# Fitting a minibinder around a methionine of HPr

A methionine on a helix of the target, an HPr family phosphocarrier protein, lies among aromatic and aliphatic side chains of a 63-residue, three-helix minibinder. None of these binders was made or assayed; all structures and outcomes are computed.

Target sequence: MSKKSIVVTKVCEGHDNPIAELVQVACKFDSEITLESDNRKINAKSIMGIMAFNPSDGMSVDIVTKGDDEQEALVAIENFLVCE

Starting binder: SSIEENFKNYARQVAEEKGSEELYEKLIELFEEFLEELEESDDFMEVADEKDEKFDKIVEEAN

Predicted starting complex, target first:
């Protein structure tokens, strides 16, 4: 299991639909990927969940990954949510 | 953007990719149902998982 707390910033790549692209990134990995904020937890591979979670500039999010590629998954999600 | 804008933008994108305006309307109805159930539920992930299944079925049936 890998876990990291980040603060969401603007997506730097100019994505047309960043929420859908985040889910596509998450789906590339075999690991379970959970985003947590306050008392809310969502599956990062869930389009409905991600849209309702609504990662926004300045939001504090815990990224939790669990599986064989958990480290790679965590880096990919962090890079998408934190432009820098 | 707001949660509502997220739903509308994604539903429009999916409907355009499938070439189905009817699909857009069905997805909007699903998102509205989802928001109502979230207001009533303590289990955010369970509601989202249920709606993901409906989402997939609606999109699959569109073509």
């Amino acid at each position: 299991m890998s876990k990291k707390s980040i603060v969401v910033t603007k997506v730097c790549e100019g994505h047309d639909n960043p929420i859908a692209e985040l889910v596509q990134v998450a789906c590339k990995f075999d690991s379970e990927i959970t985003l947590e904020s306050d008392n809310r937890k969502i599956n990062a591979k869930s389009i409905m969940g991600i849209m309702a979670f609504n990662p926004s500039d300045g939001m504090s999010v815990d990224i939790v990954t669990k599986g064989d590629d958990e480290q790679e998954a965590l880096v990919a999600i962090e890079n998408f949510l934190v432009c820098e | 953007s707001s949660i509502e804008e997220n739903f509308k933008n994604y539903a429009r994108q999916v409907a355009e990719e499938k070439g189905s305006e009817e699909l857009y309307e069905k997805l909007i109805e699903l998102f509205e149902e989802f928001l109502e159930e979230l207001e009533e539920s303590d289990d955010f992930m369970e509601v989202a998982d249920e709606k993901d299944e409906k989402f997939d079925k609606i999109v699959e049936e569109a073509n």

That methionine is the target's Met48. Each candidate carries several replacements in the binder and is compared with the template, the best design so far.

## The pocket for Met48 and its rim

The first candidate has methionine in place of both Ser2 and Phe44, arginine in place of Asn9 and valine in place of Ile28. Phe44 rests on the target's Ile42 and Ala52, Ser2 grazes its Asn54, and the others make no lasting contact. Predicted affinity increases, and this becomes the template. Met44 keeps both partners and adds target Arg40, while Arg9 brushes target Asp16 and Asn17, although some contacts near the binder's N-terminus disappear. Methionine's flexibility may suit this rim, but no replacement is isolated.

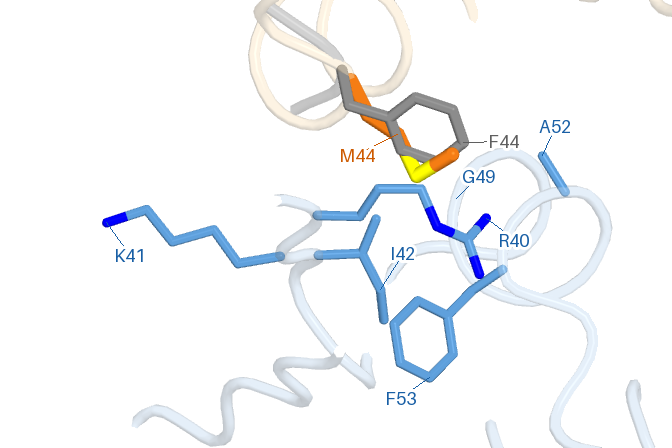
Methionine (orange) in place of Phe44 (gray), with target Arg40, Ile42 and Ala52 among the residues in blue. The close-ups each come from a single predicted structure, whose polar contacts are dashed; the text goes by what most predictions agree on, which may be fewer bonds.

Next come alanine in place of Glu32, histidine in place of Phe34 and arginine in place of Lys57. Only Phe34 touches the target, at Met48 and Ala52. The candidate scores level with the template, which stays. His34 loses Ala52 but lies against Met48 and hydrogen-bonds to its backbone, perhaps an even trade.

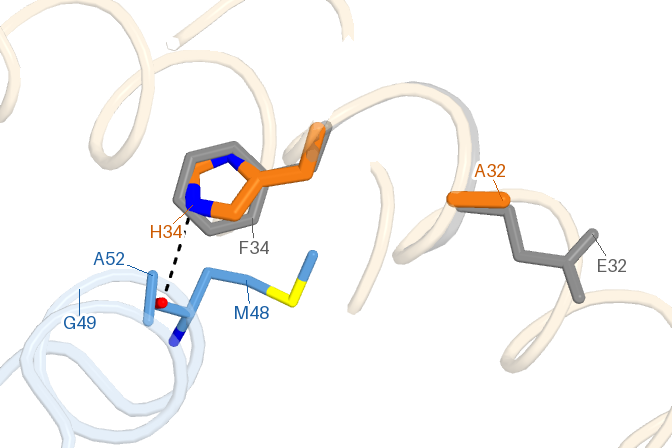
Histidine in place of Phe34 and alanine in place of Glu32, with target Met48, Gly49 and Ala52.

Serine in place of Asn6, leucine in place of Phe7 and alanine in place of Phe34 follow. Asn6 touches the target lightly, while the two rings together cover its Met48, Met51 and Ala52. This candidate comes out far behind in the prediction, with no reliable binding position. Shrinking two walls probably leaves the pocket too open.

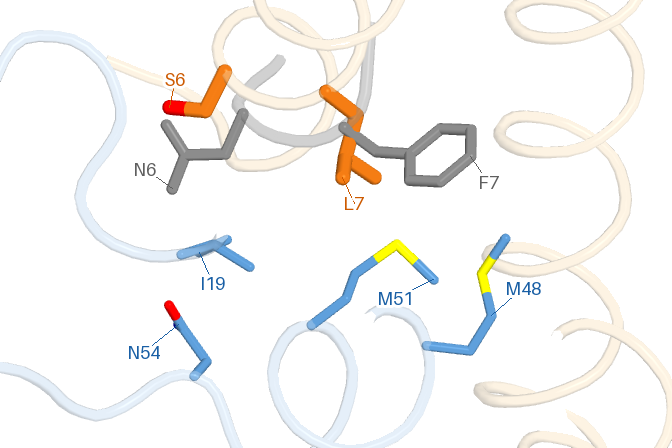
Leucine in place of Phe7 and serine in place of Asn6, with target Met48, Met51 and Asn54.

Serine in place of Leu30, a neighbor of target Met48, is paired with histidine in place of Met44, which spans target Arg40, Ile42 and Ala52. Predicted affinity decreases sharply. Ser30 only grazes Met48 and His44 only grazes Arg40, suggesting a costly loss of nonpolar packing.

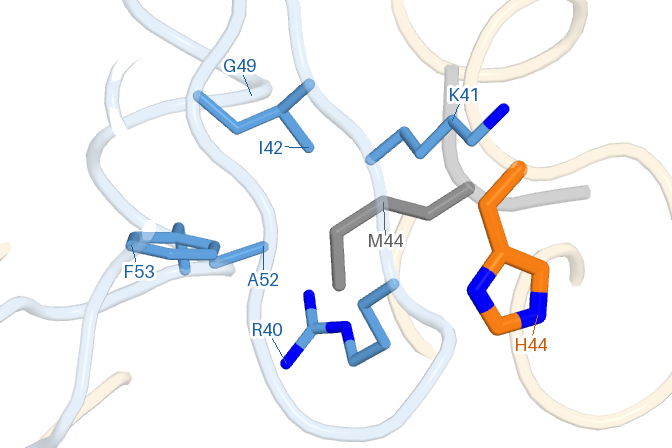
Histidine in place of Met44, with target Arg40, Ile42 and Ala52.

## The outer surface and the N-terminus

Alanine in place of Glu22 and arginine in place of Glu53 alter positions without steady target contact. Predicted affinity is essentially unchanged, and the template stands. Neither new side chain engages the target either.

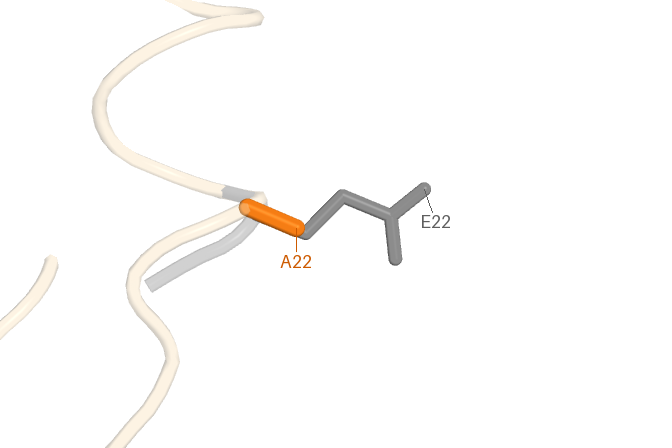
Alanine in place of Glu22, with no target residue near enough to show.

Arginine in place of Glu53 returns, with proline in place of Ile3 and alanine in place of Glu60. Only Ile3 meets the target, at Asn54. The candidate scores above the template and succeeds it. Pro3 keeps that contact, and binder Asn6 gains a backbone hydrogen bond to target Asn17. Since the previous pair changed little, Pro3 or Ala60 is the likelier contributor: proline can suit a helix's first turn, and alanine favors helices.

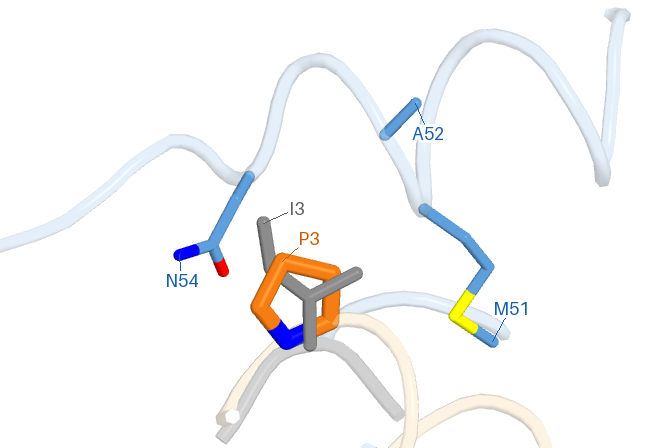
Proline in place of Ile3, with target Met51, Ala52 and Asn54.

## The aromatic face and its flanks

Another candidate has isoleucine in place of both Phe7 and Met45, and methionine in place of Gln13. On the target, Phe7 covers Met48 and Met51, Met45 lies along strand residues Lys41, Ile42 and Asn43, and Gln13 skims Asp16. It scores far below the template. Ile7 retains only Met51, Ile45 only Lys41, and Met13 nothing. Short, branched isoleucine probably lacks the reach.

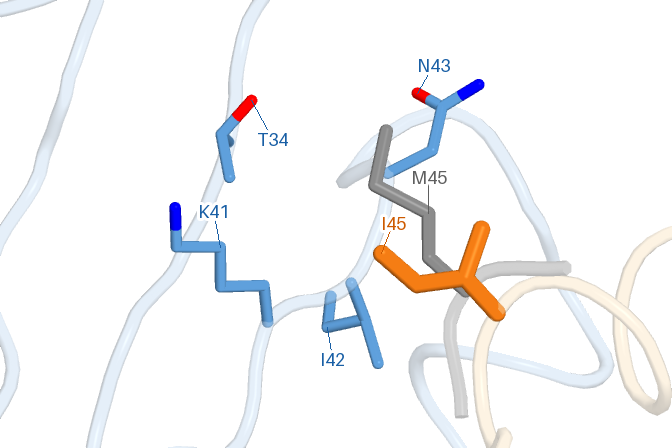
Isoleucine in place of Met45, with target Lys41, Ile42 and Asn43.

Glutamate in place of Arg9 comes with tryptophan in place of Phe31 and tyrosine in place of Phe55. Arg9 brushes the target's Asp16 and Asn17, Phe31 contacts its Met48 and Met51, and Phe55 its Ile47. Predicted affinity decreases. Trp31 adds target Ala52 and Tyr55 adds Met48, but Glu9 loses contact and binder Asn6 loses its hydrogen bond. Repulsion between Glu9 and Asp16, or crowding by the larger rings, may outweigh the added packing.

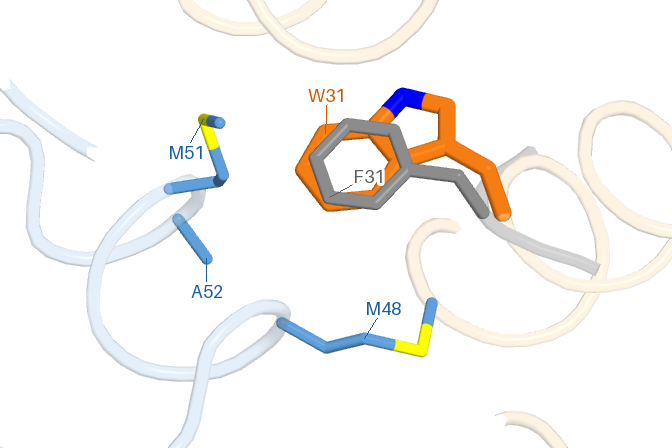
Tryptophan in place of Phe31, with target Met48, Met51 and Ala52.

Now consider phenylalanine in place of Tyr10, isoleucine in place of both Leu30 and Phe31, and arginine in place of Lys51. Tyr10 sits on target Ala20, Ile47 and Met51; the other three all touch target Met48. The prediction puts this candidate far behind and cannot place it confidently. Reshaping so much of the pocket plausibly spoils the fit.

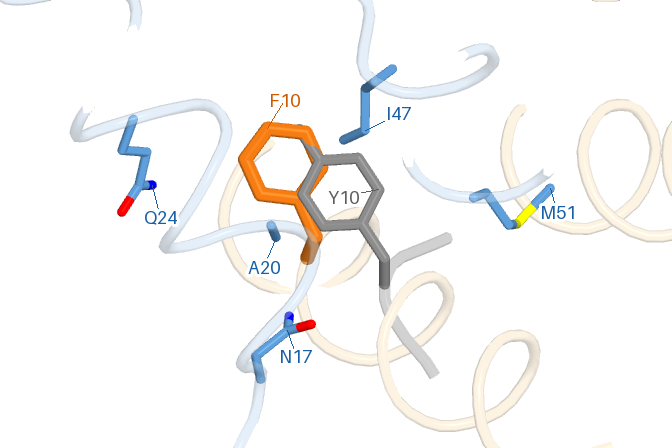
Phenylalanine in place of Tyr10, with target Ala20, Ile47 and Met51.

Methionine in place of Leu35, which just reaches target Ala52, accompanies leucine in place of Ile58, which has no steady partner. The candidate scores about the same and is not kept. Met35 settles more fully on Ala52, apparently to little effect.

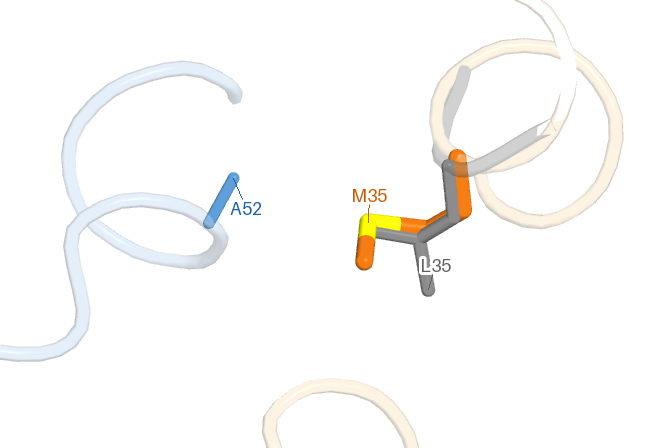
Methionine in place of Leu35, with target Ala52.

Glutamine in place of Arg9 and tryptophan in place of Leu35 change light contacts with the target's Asp16, Asn17 and Ala52. The pair scores below the template. Gln9 still brushes the loop and Trp35 presses on Ala52, but binder Met44 loses target Phe53. Either the lost positive charge or the added bulk could be responsible.

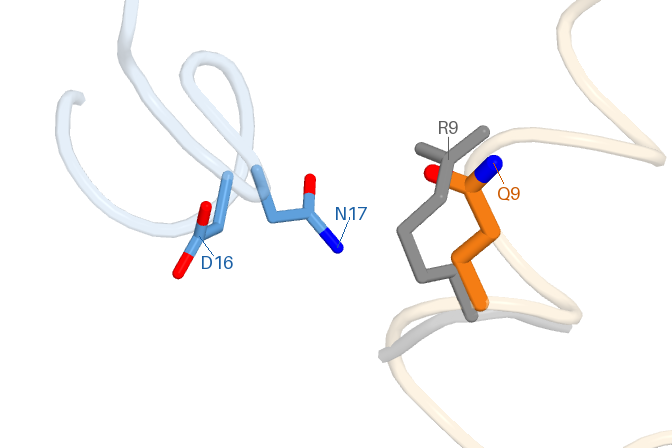
Glutamine in place of Arg9, with target Asp16 and Asn17.

## Polar contacts beside the rings

Tyrosine in place of Phe7, over the target's Met48 and Met51, comes with glutamate in place of Asp52, which hydrogen-bonds to target Ser46 and the Met48 backbone. Predicted affinity decreases greatly, and no dependable complex emerges. Glutamate's extra carbon may misplace the carboxylate, or tyrosine may bury an unpaired hydroxyl.

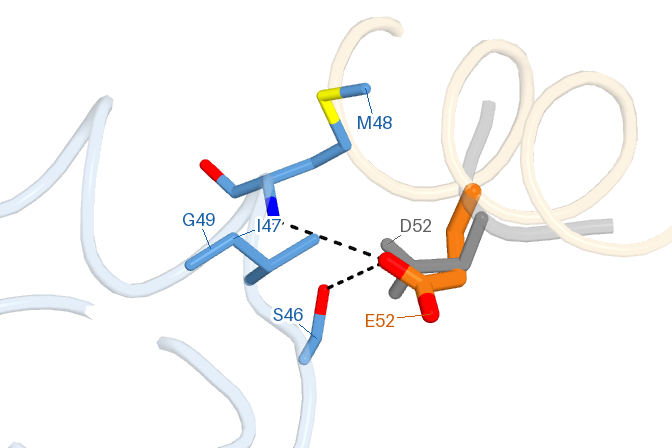
Glutamate in place of Asp52, with target Ser46, Ile47 and Met48.

The next candidate carries arginine in place of Glu5, glutamate in place of Gln13, glycine in place of Ala48 and histidine in place of Phe55. Glu5 has no steady partner, Gln13 skims target Asp16, Ala48 grazes target Ser46, Met48 and Gly49, and Phe55 leans on target Ile47. It comes out behind in the prediction. His55 keeps Ile47, and the contacts offer no clear explanation; glycine may loosen the third helix.

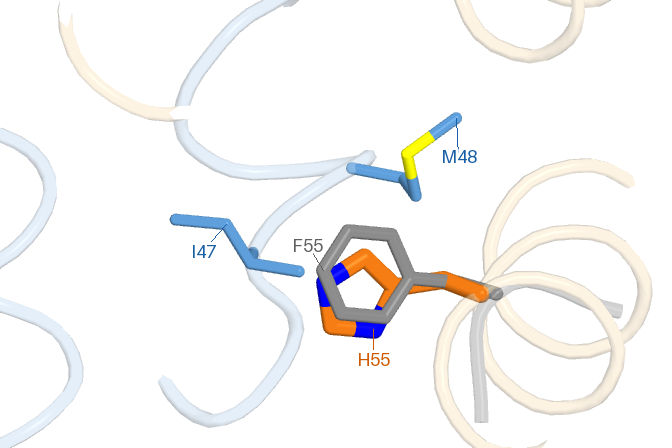
Histidine in place of Phe55, with target Ile47 and Met48.

Leucine in place of Arg9, lysine in place of Tyr10 and aspartate in place of Phe31 alter a light contact with the target's Asp16 loop and two rings on its Met51. The result scores far below the template, its placement uncertain. Burying charges against a nonpolar patch is the likely cost.

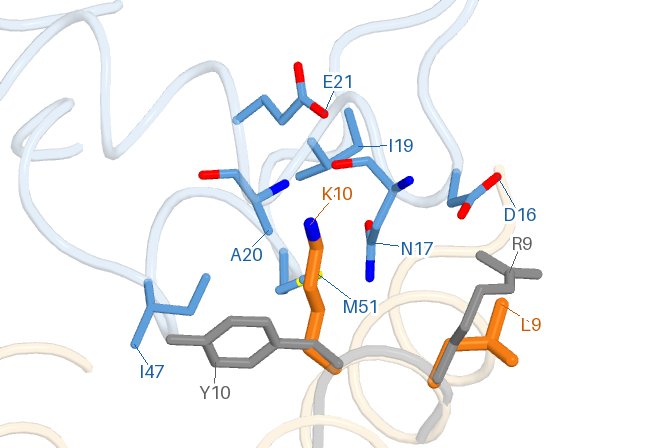
Lysine in place of Tyr10 and leucine in place of Arg9, overlaid on the template's pose, with target Asp16, Ala20, Ile47 and Met51.

## The strand and the pocket walls

Isoleucine in place of Phe34, which covers target Met48 and Ala52, joins leucine in place of Met45, which follows the target's strand. Predicted affinity decreases steeply. Leu45 keeps its strand partners, whereas Ile34 loses Ala52. His34 also lost Ala52 in a candidate that held level, so a flat ring may matter more than that contact, though Leu45 could share the blame.

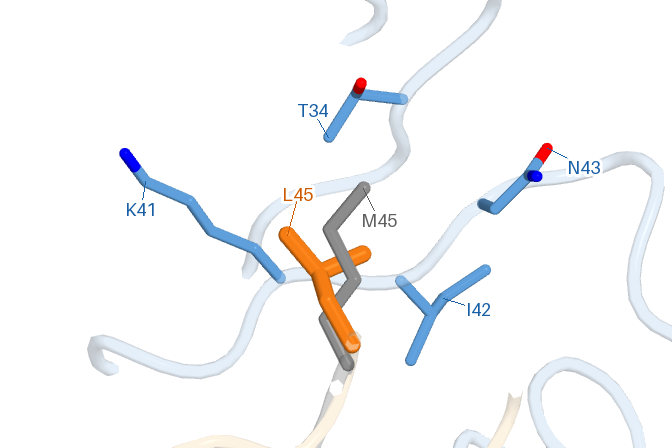
Leucine in place of Met45, with target Lys41, Ile42 and Asn43.

Alanine in place of Glu32, off the interface, reappears with tyrosine in place of Lys51, which flanks target Met48. This candidate comes out ahead in the prediction and becomes the template. Tyr51 stays on Met48, binder Phe55 now reaches it too, and binder Met45 loses target Asn43. A ring may cover methionine's polarizable sulfur better than lysine does, although Ala32 could also help.

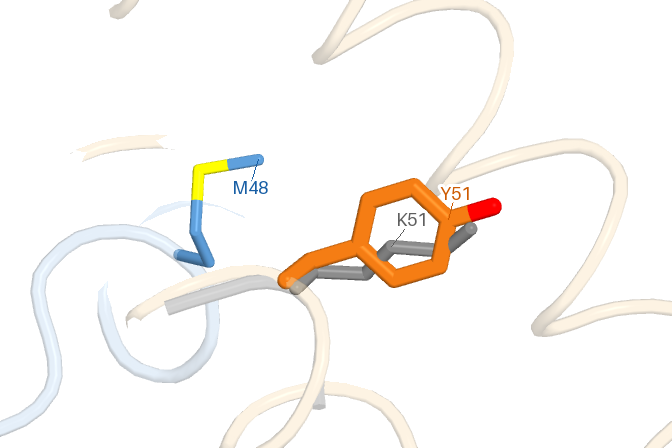
Tyrosine in place of Lys51, with target Met48.

Tryptophan in place of Met2, isoleucine in place of Arg9, glycine in place of Tyr10 and serine in place of Asp52 arrive together. On the target, Met2 grazes Asn54, Arg9 now hydrogen-bonds to the Asp16 backbone, Tyr10 covers Ala20, Ile47 and Met51, and Asp52 bonds to Ser46 and Met48. The candidate scores far below the template and finds no convincing position. Losing both a broad ring and polar anchors is the probable cause.

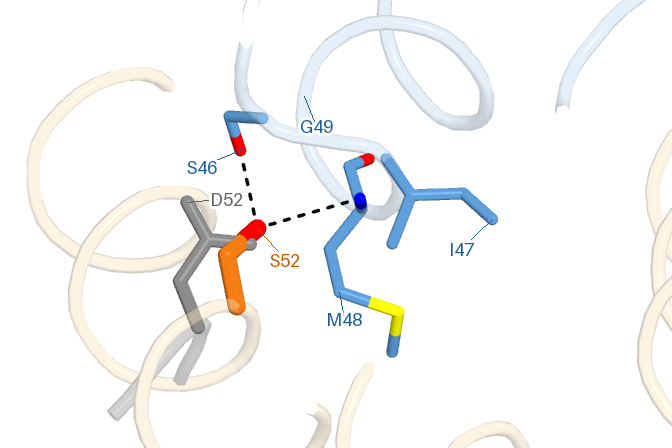
Serine in place of Asp52, with target Ser46, Ile47 and Met48.

Alanine in place of Phe31, tryptophan in place of Phe34, phenylalanine in place of Leu35 and arginine in place of Tyr51 make another candidate. Leu35 grazes target Ala52, and the three rings surround target Met48. Predicted affinity decreases drastically, leaving the bound arrangement unresolved. Bulk on one wall presumably cannot fill a hole in another.

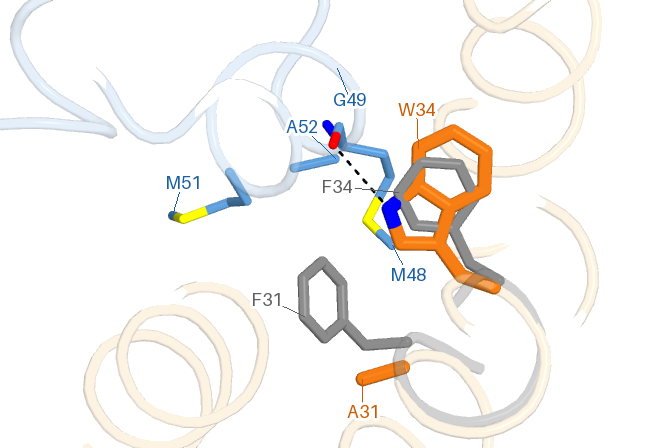
Tryptophan in place of Phe34 and alanine in place of Phe31, with target Met48, Met51 and Ala52.

## The whole interface

The best design is the template that introduces Tyr51 and Ala32, also carrying Met2, Pro3, Arg9, Val28, Met44, Arg53 and Ala60. It scores far above the starting binder, with a confidently predicted interface.

Final binder: SMPEENFKRYARQVAEEKGSEELYEKLVELFAEFLEELEESDDMMEVADEYDRKFDKIVAEAN

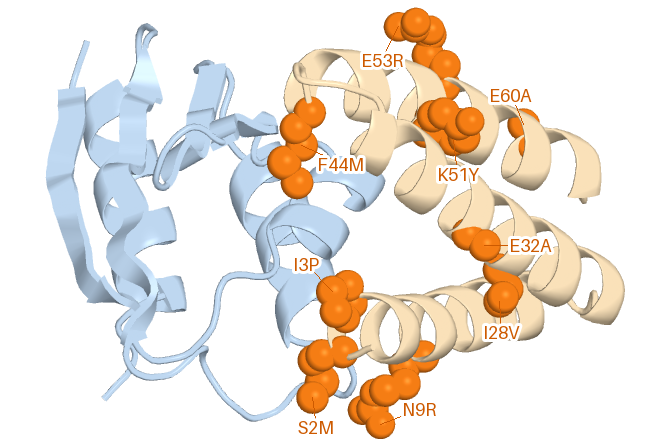
The final complex, with the target in pale blue, the binder in pale orange and side chains changed from the start as orange spheres.

The predictions favor a largely aromatic pocket around target Met48, built from binder Phe7, Leu30, Phe31, Phe34, Tyr51 and Phe55, with histidine apparently tolerated at 34. Beside it, they favor Tyr10 over the target's Ala20, Ile47 and Met51, and the short carboxylate of Asp52 against its Ser46 and Met48 backbone. At the edges, they favor flexible methionines at binder positions 44 and 45 along the target's strand, and Arg9 near its Asp16.

Because replacements come in groups, these preferences remain inferences. The predictions argue against shrinking the pocket's rings or exchanging them for charges, placing isoleucine where a ring or longer chain reaches the target, and assuming that an added contact alone makes a better design.